The target was UPF0215 protein NEQ431 from Nanoarchaeum equitans.

Target sequence: MKKFARFIGIDDGYFVRNVHKKTKLIGAITKHTILDGVLSREITIDGDDVSEKIIDMIKNSNHYYQIRGIILYGITFAGFNIADVELIYKNLGLPIIIVMERPPKDIFYKAIEKYKPNGIELIKKAGPIYKTKTPFGYTYYQVYGIDKDTASNIINNLAIVSKIPEPARVAHMIARGVTKGDSSKPRAGGDSNPGPAG

Starting antibody Fv, numbered sequentially along each chain: VH: QVQLQESGPGLVKPSETLSLTCTVSGGSISDYYVHWVRQAPGKGLEWLGVIYYSGSTDYNTPFTSRLTISVDTSKNQFSLKLSSVTAADTAVYYCARDEYTVTYGSGYTYEGYFDYWGQGTLVTVSS VL: EIVLTQSPDFQSVTPKEKVTITCRASQSIGDYIHWYQQKPDQSPKLLIKYASESFSGIPSRFSGSGSGTDFTLTINSLEAEDAATYYCQQSDSWPYTFGQGTKLEIK

Predicted complex (target, then binder):
Amino acid sequence: MKKFARFIGIDDGYFVRNVHKKTKLIGAITKHTILDGVLSREITIDGDDVSEKIIDMIKNSNHYYQIRGIILYGITFAGFNIADVELIYKNLGLPIIIVMERPPKDIFYKAIEKYKPNGIELIKKAGPIYKTKTPFGYTYYQVYGIDKDTASNIINNLAIVSKIPEPARVAHMIARGVTKGDSSKPRAGGDSNPGPAG
Amino acid sequence: QVQLQESGPGLVKPSETLSLTCTVSGGSISDYYVHWVRQAPGKGLEWLGVIYYSGSTDYNTPFTSRLTISVDTSKNQFSLKLSSVTAADTAVYYCARDEYTVTYGSGYTYEGYFDYWGQGTLVTVSS
Amino acid sequence: EIVLTQSPDFQSVTPKEKVTITCRASQSIGDYIHWYQQKPDQSPKLLIKYASESFSGIPSRFSGSGSGTDFTLTINSLEAEDAATYYCQQSDSWPYTFGQGTKLEIK
């Protein structure tokens, strides 16, 4: 990976379903592992707007032409707001790496089938889940617009304090900090089990 | 420190409704899920169901027609009702915490383990 | 429903010995297996989460391993206080299920 490559990590903030209607979407731009910028939008809890918000946030940033890839912290945001990696790739021309600490449970897929059935196709577009060994354990990932071995190298070059690459890790910390007031108590990779159905 | 405590009648007549309350202290109710697990005397553990702070539930298949789990957020209380009980429903009933962090890396991961359990309450179904 | 089969059902053991308890899942569950210790008249106590991650405050003699369908709890040097029933529990699929239990007694 090149020294000056910029990546944007994407994560959502804290929310309480049936209390909050929206939460924050955070983009953390790093030059290698050094934070270089922060972008924010709001997204709808269990909504359908995360892909458009990711596109808008990146495309209207001063960093757009310098960003070499997007690192998503999972495919779901604010519960069952599910990223359309095909749409994002077509609009931005940027490779996408989806990272997660553990592969999804059967419970997750059953919940999508029950409460957000139109999300099944979006999940299928993200392809198979791979894993790569880092100094901090195995990182699970999916790719769109980039081969799995190149993505593995990117993950390993950017994973310096945890198995989650810095852009995504910092986005997570910022998102939690601004929505809950304290980033110091992360429970990485929480799932949205209750139905989004309104 | 988070504490869970079950309460309710220890004796229930056959065909009536078993009703229990789990009171949670030492934490925000919106940060975790409460599960109900039971254990018949001398037997293993059986998962009954879960309720989310939103009020949504998932029940073990044999209980879907008889089991109701509910939440009262103003009291930090969860309730279990099991209708049409028989002697087979005699057990120690536990409520247990499954912590759910709302900070999503959009991960698909649940905790899925029970880090805190109530003391358990024996309910005997007998005429 | 995922069936968890523990082995052995019962074992009488001598202090300081190594004890191995197995749990087999009826289908692959990744590492979504957790181990509990339950002493008589007590609530279960979490020992190991996610197949191999020790829970906070658990003595180092307890360890777990495995992935997929075959999982193992190991007590490397048994102490008298470890006499208890041990359960594995999966969290991959609804309903959550427990193994039938393994009772350890001290000789």
């Amino acid at each position: 990976m090149k020294k000056f490559a910029r990546f944007i990590g994407i994560d959502d903030g804290y929310f309480v379903r049936n209390v909050h209607k929206k939460t924050k979407l955070i983009g953390a731009i790093t030059k290698h592992t050094i934070l270089d910028g922060v972008l924010s939008r709001e997204i709808t809890i269990d909504g359908d707007d995360v892909s458009e918000k990711i596109i808008d946030m990146i495309k209207n940033s001063n960093h757009y032409y310098q960003i070499r890839g997007i690192i998503l912290y999972g495919i779901t945001f604010a519960g069952f707001n599910i990223a359309d990696v095909e749409l994002i790739y077509k609009n931005l021309g940027l490779p996408i790496i989806i990272v997660m600490e553990r592969p999804p449970k059967d419970i997750f897929y059953k919940a999508i089938e029950k409460y957000k059935p139109n999300g099944i196709e979006l999940i299928k577009k993200a392809g198979p889940i791979y894993k790569t060994k880092t100094p901090f354990g195995y990182t699970y990932y999916q790719v769109y617009g980039i081969d799995k071995d190149t993505a593995s190298n990117i993950i390993n070059n950017l994973a310096i304090v945890s198995k989650i690459p810095e852009p995504a890790r910092v986005a997570h910390m910022i998102a939690r900090g601004v929505t809950k007031g304290d980033s110091s108590k992360p429970r990485a990779g929480g799932d949205s089990n209750p139905g989004p159905a309104g | 420190q988070v504490q869970l405590q079950e309460s309710g009648p220890g004796l229930v007549k056959p065909s009536e409704t078993l009703s229990l309350t789990c009171t949670v202290s030492g934490g925000s109710i919106s940060d975790y899920y409460v599960h109900w697990v039971r254990q018949a005397p001398g037997k293993g553990l059986e998962w009954l169901g879960v309720i989310y702070y939103s009020g949504s539930t998932d029940y073990n298949t044999p209980f879907t027609s008889r089991l109701t789990i509910s939440v009262d957020t103003s009291k930090n209380q969860f309730s279990l009702k099991l209708s049409s009980v028989t002697a087979a429903d005699t057990a120690v009933y536990y409520c247990a915490r499954d912590e759910y962090t709302v900070t999503y890396g959009s991960g698909y991961t649940y905790e899925g383990y029970f880090d805190y359990w109530g003391q358990g309450t024996l309910v005997t179904v007998s005429s | 429903e995922i069936v968890l089969t523990q082995s052995p059902d019962f074992q009488s053991v001598t202090p300081k010995e190594k004890v191995t308890i197995t749990c087999r899942a009826s289908q692959s569950i990744g590492d979504y297996i957790h181990w509990y210790q339950q002493k008589p008249d007590q609530s279960p106590k979490l020992l190991i989460k996610y197949a191999s991650e020790s829970f906070s405050g658990i003595p180092s003699r307890f360890s777990g391993s495995g992935s997929g369908t075959d999982f193992t709890l190991t007590i490397n040097s048994l102490e008298a206080e470890d006499a208890a029933t041990y359960y594995c529990q999966q969290s991959d699929s609804w309903p959550y299920t427990f193994g039938q239990g393994t009772k350890l007694e001290i000789k």

All structures and binding effects described here were predicted computationally, and none is an experimental finding.

The first variant, heavy-chain V50Y/D58N with light-chain D31S, was predicted to bind far worse than the starting design, which remained the baseline. Light-chain D31 had formed a salt bridge with target R102, while neither heavy-chain position had a consistent contact. The variant could not be placed reliably on the target, so losing the bridge was only a possible cause.

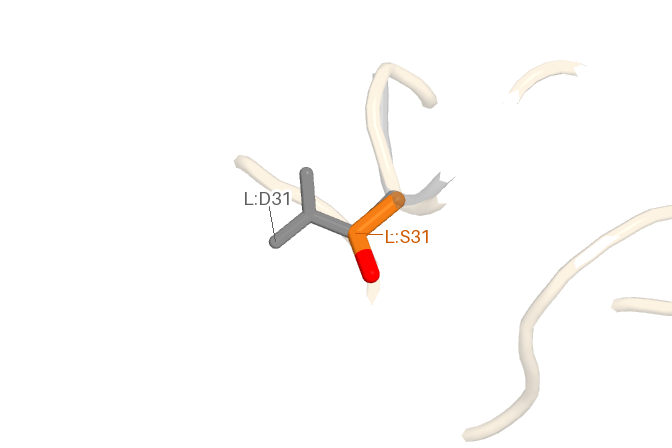
Light-chain D31S, with the old binder overlaid on the new pose, the old side chain gray and the new orange; target residues, blue in close-ups, were too distant to draw. Here and below, any dashes link polar atoms that lie close in one sampled model; some don't hold up in repeat predictions, and the text doesn't count them.

Heavy-chain G107D with light-chain D31S was predicted to impair binding severely. The glycine, in CDR-H3, had just grazed target T76, and the variant had no dependable pose. Aspartate could have restricted the loop's shape, but its effect could not be separated from that of the light-chain replacement.

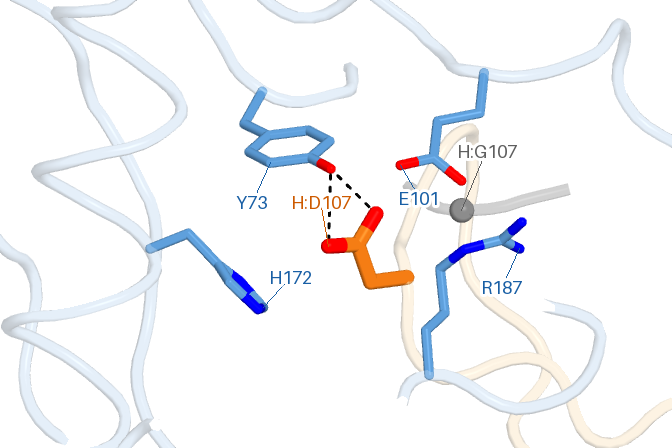
Heavy-chain G107D with target Y73, E101, H172 and R187, the old binder overlaid on the new pose.

Pairing heavy-chain Y104W with light-chain D31S gave a variant far inferior by the score. The tyrosine had made no stable contact, and an uncertain pose left the larger ring's role unknown. Suspicion fell on the shared light-chain replacement, although it had not been tried alone.

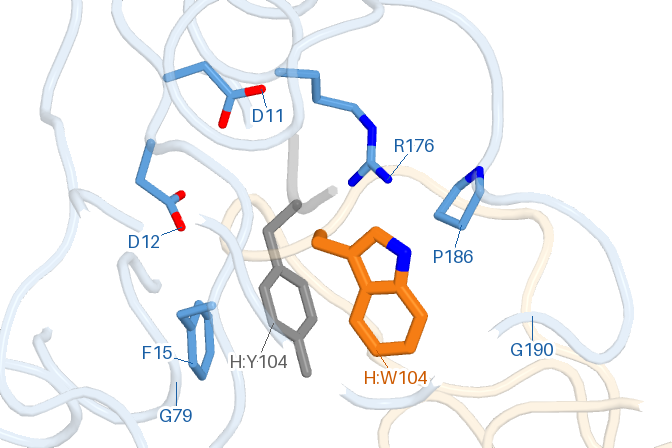
Heavy-chain Y104W with target D11, D12, F15, G79 and R176.

Heavy-chain V102K/Y108W was predicted to improve binding and became the baseline. The lysine lightly touched target Y73 and E101, where valine had had no regular partner, but the tryptophan gave up the tyrosine's packing against target F108. The pose shifted, also costing packing on target V16 and I107. These contacts did not explain the gain.

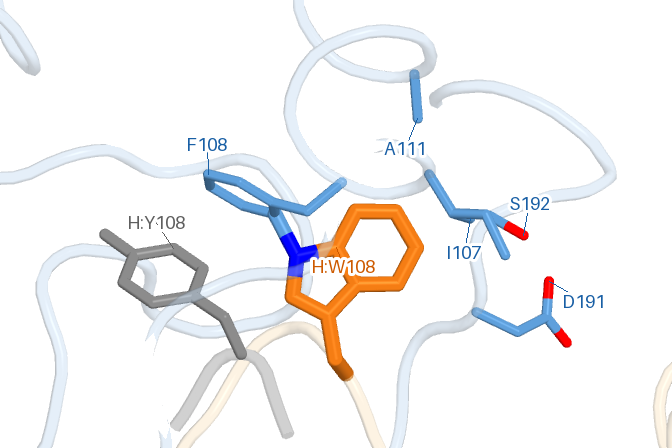
Heavy-chain Y108W with target I107, F108 and A111, the old binder overlaid on the new pose.

The reversion heavy-chain W108Y, together with light-chain D31S, left predicted binding about unchanged and was not kept. In a shifted pose, the tyrosine lay against target F80, I107, F108 and A111, among others, and hydrogen-bonded to the I107 backbone. This largely hydrophobic packing may have offset the lost salt bridge to target R102, which was evidently not indispensable.

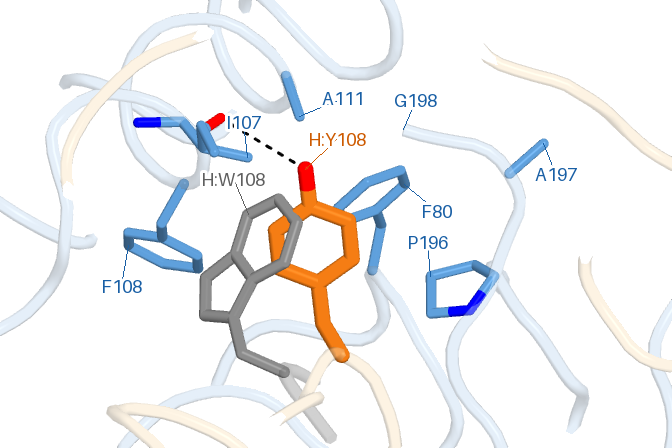
Heavy-chain W108Y with target F80, I107, F108, A111 and P196.

Heavy-chain S56D/T103E/T109I was level with the baseline by the score and was set aside. The pose moved, and heavy-chain E103 packed against target K105 and hydrogen-bonded to its backbone, where threonine had only brushed target E101. The aspartate scarcely reached target R17 and N18, and the isoleucine found no partner. The added contacts brought no net benefit.

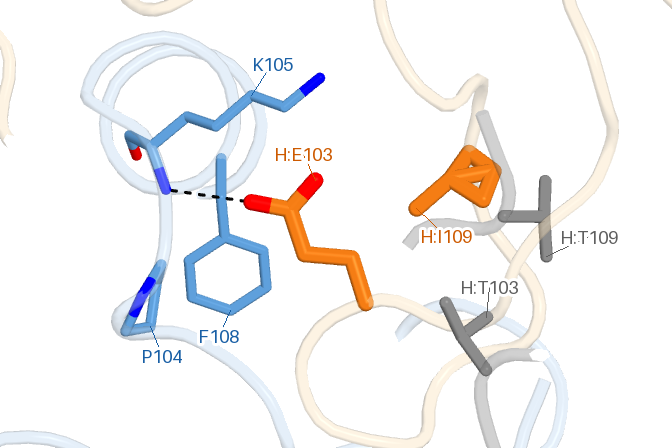
Heavy-chain T103E/T109I with target P104, K105 and F108, the old binder overlaid on the new pose.

With heavy-chain Y100H/W108F and light-chain D31S, the design was predicted to bind about as well as the baseline, which stood. Heavy-chain position 100 stayed out of contact, while the phenylalanine rested against target R17. The bridge to target R102 disappeared, perhaps balanced in the altered pose by a hydrogen bond from the heavy-chain Y104 backbone to target T76.

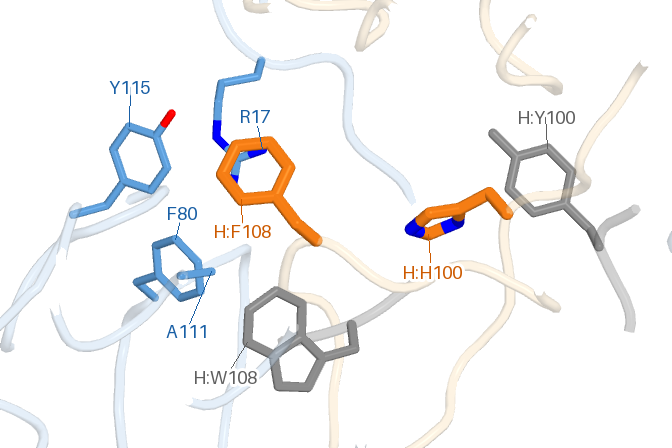
Heavy-chain Y100H/W108F with target R17, F80, A111 and Y115, the old binder overlaid on the new pose.

Heavy-chain Y110F with light-chain D92N was superior by the score, and both replacements were carried forward. The tyrosine had only skimmed target K105 and I107; after a shift in pose, the phenylalanine's backbone hydrogen-bonded to K105, and the heavy-chain S54 backbone to target N18. The asparagine preserved the aspartate's bonds to the backbone of target D106 and I107. Removing a negative charge beside target D106 may have eased repulsion, but neither replacement was isolated.

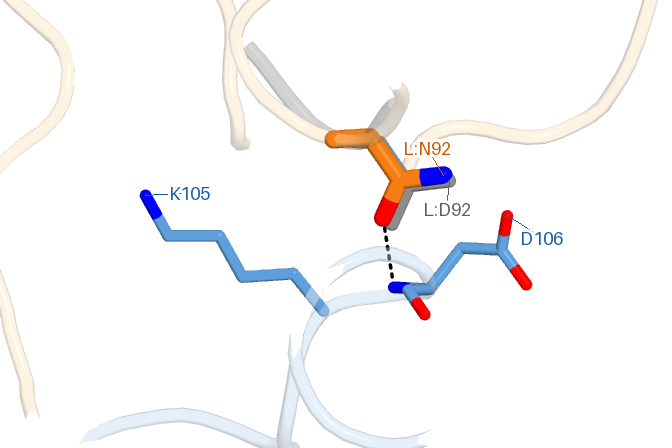
Light-chain D92N with target K105 and D106.

Heavy-chain Y53W with light-chain D31S made little difference to predicted binding and was dropped. The tryptophan traded packing on target V16 for R17 and P194, and its backbone bonded to target N18. The repositioned binder lost the bridge to target R102 and hydrogen bonds elsewhere, including one to target Y14, so gains and losses plausibly cancelled.

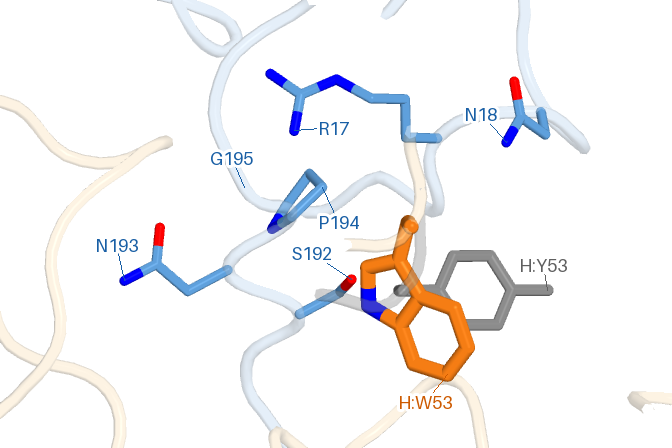
Heavy-chain Y53W with target R17, N18 and P194, the old binder overlaid on the new pose.

On its own, heavy-chain G112E was predicted to impair binding greatly, and glycine was retained. The glutamate formed a salt bridge with target K105, which glycine had hardly touched. However, the pose changed, and hydrogen bonds from heavy-chain F110, S30 and S54 to target K105, Y14 and N18, respectively, were lost. The loop probably needed glycine's small size or flexibility more than another charge pair.

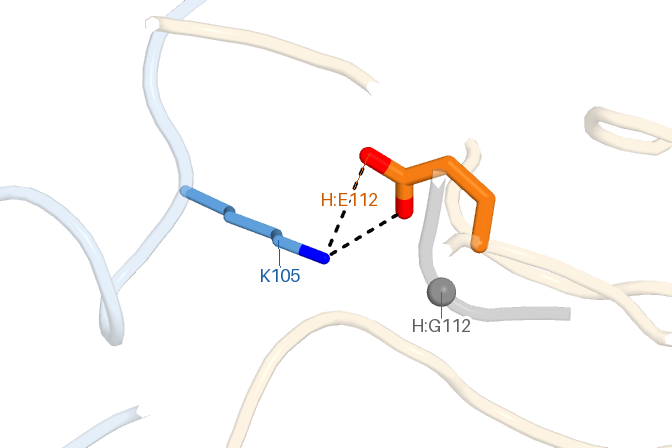
Heavy-chain G112E with target K105.

Heavy-chain S54T/T103E was neither superior nor inferior by the score, leaving the baseline in place. The glutamate went well beyond threonine's glancing contacts, packing against target P104, K105 and F108 and engaging both the charge and the backbone of K105. Possibly offsetting this, heavy-chain position 54 lost its bond to target N18, and the new pose lacked a salt bridge between heavy-chain D31 and target K180.

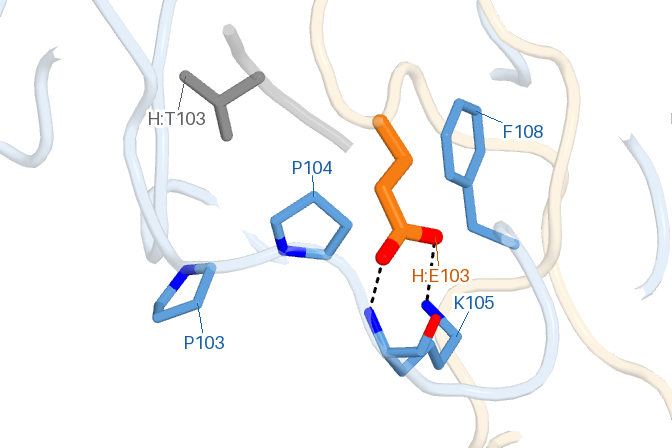
Heavy-chain T103E with target P103, P104, K105 and F108, the old binder overlaid on the new pose.

Heavy-chain S56D alone was predicted to improve binding slightly and entered the baseline. Serine had made no lasting contact, and in the adjusted pose the aspartate only grazed target Y115, too little to explain the small gain.

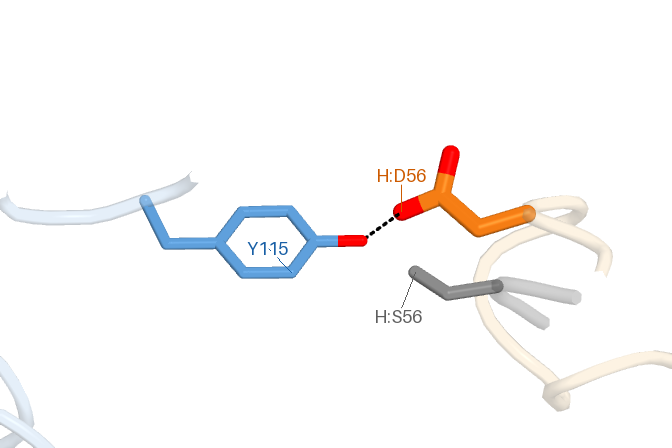
Heavy-chain S56D with target Y115.

Light-chain S93H had no appreciable effect on predicted binding and was not adopted. Histidine packed against target D106, where serine had lightly touched D106 and I107, and a change of pose brought heavy-chain Q1 to target G190 and D191. Neither addition appeared to matter much.

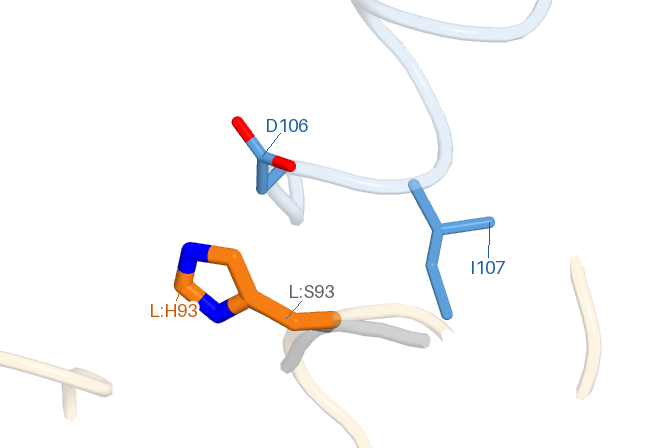
Light-chain S93H with target D106 and I107.

The heavy-chain Y100T/T103E variant was predicted to bind much like the baseline, which was kept. Threonine at heavy-chain position 100 lost the tyrosine's faint contact with target R17, while the glutamate, in a shifted pose, lay against target R102 and paired with K105. Again, reaching that lysine was not enough.

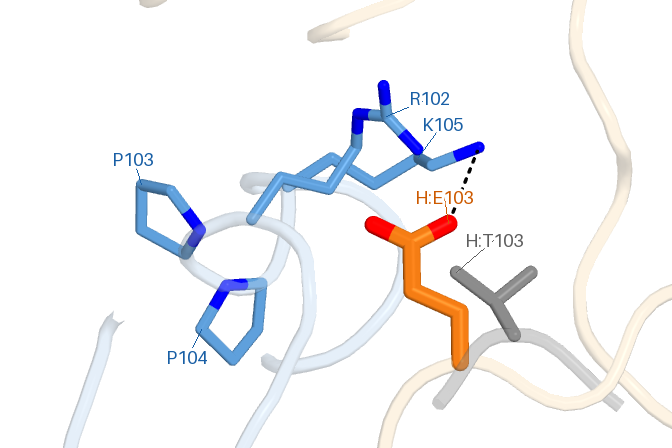
Heavy-chain T103E with target R102, P103, P104 and K105.

Heavy-chain V50Y/Y100E/T103E was predicted to bind better and became the baseline. Heavy-chain E100 turned a marginal contact with target R17 into a salt bridge, and the pose shifted so that heavy-chain Y52 also packed on and hydrogen-bonded to that arginine. Heavy-chain E103, replacing an unengaged threonine, bridged to target K105, packed against P104 and F108, and bonded through its backbone to target T76. Heavy-chain K102 exchanged a salt bridge with target D11 for packing on F15.

Because the preceding variant also carried heavy-chain T103E, the difference pointed to heavy-chain E100, Y50 or their combination with it. The charge pair with target R17 was the most direct explanation, although heavy-chain Y50, without a steady contact of its own, could have helped shape the loops.

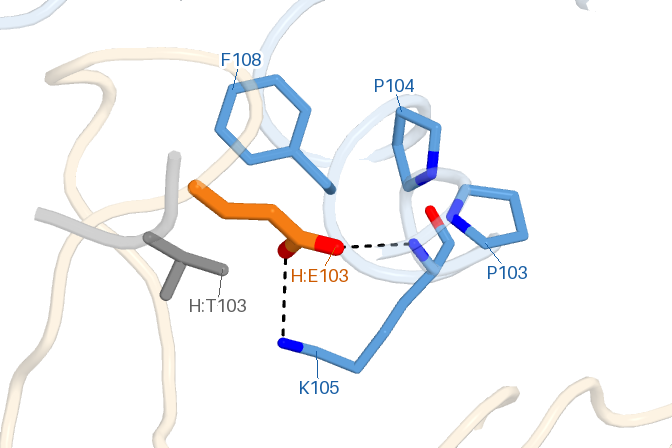
Heavy-chain T103E with target P103, P104, K105 and F108.

Heavy-chain Y53W/T109I with light-chain D31S was slightly inferior by the score and was not retained. Both heavy-chain replacements turned light touches into packing, tryptophan on target N18 and isoleucine on target K105, I107 and F108. That apparently fell short of repaying the lost bridge to target R102 and the lost contact between light-chain Y96 and target I107.

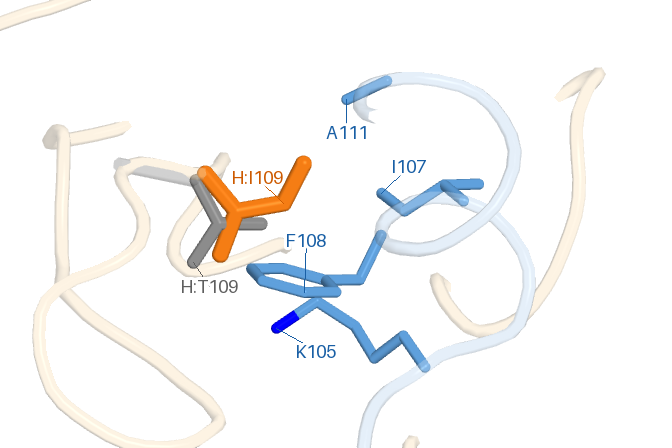
Heavy-chain T109I with target K105, I107, F108 and A111.

Light-chain Y50E was predicted to impair binding sharply, so the baseline held. The glutamate kept the tyrosine's packing on target R102 and added a salt bridge, but the binder moved, and heavy-chain Y52 and E100 lost their hold on target R17. Light-chain D31 and E53 had already paired with target R102, so another acid may have crowded like charges where an aromatic ring fitted better.

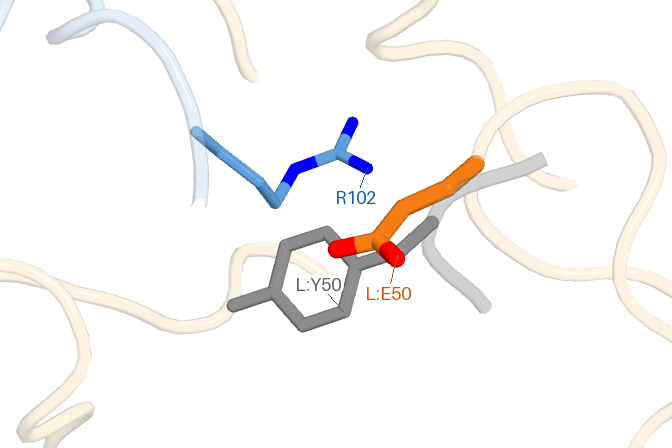
Light-chain Y50E with target R102.

The best design overall carried heavy-chain V50Y/S56D/Y100E/V102K/T103E/Y108W/Y110F and light-chain D92N. It was predicted to bind far better than the starting design, with a confidently modelled interface.

Final design: VH: QVQLQESGPGLVKPSETLSLTCTVSGGSISDYYVHWVRQAPGKGLEWLGYIYYSGDTDYNTPFTSRLTISVDTSKNQFSLKLSSVTAADTAVYYCARDEETKEYGSGWTFEGYFDYWGQGTLVTVSS VL: EIVLTQSPDFQSVTPKEKVTITCRASQSIGDYIHWYQQKPDQSPKLLIKYASESFSGIPSRFSGSGSGTDFTLTINSLEAEDAATYYCQQSNSWPYTFGQGTKLEIK

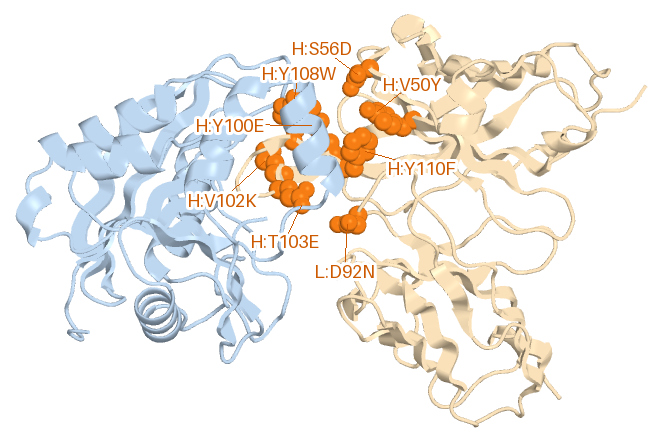
The whole final complex, with the target pale blue, the binder pale orange and side chains differing from the start as orange spheres.

The predictions favored acidic side chains facing the target's basic residues, often with an aromatic ring alongside. Target R17 was held by heavy-chain E100 and Y52, target K105 by heavy-chain E103 and light-chain Y32, and target R102 by light-chain D31, E53, Y32 and Y50. Heavy-chain D56 ended up paired with target K114 and hydrogen-bonded to Y115.

The favored pose also used aromatics to cover hydrophobic surface and small residues to approach the target backbone. Heavy-chain Y104 lay against target I75, M100, P104, F108 and I123, and heavy-chain W108 against target R17, G79 and F80. Heavy-chain F110 and light-chain W94 and Y96 gathered around target I107. Heavy-chain S106 and G107 made backbone hydrogen bonds with target T76 and G79, as neutral light-chain N92 did with target D106 and I107.

The predictions argued most clearly against glutamate in place of heavy-chain G112 or light-chain Y50, where a new salt bridge came at the expense of existing contacts. They also favored keeping light-chain D31: serine there was sometimes tolerated, but no variant carrying it surpassed its baseline.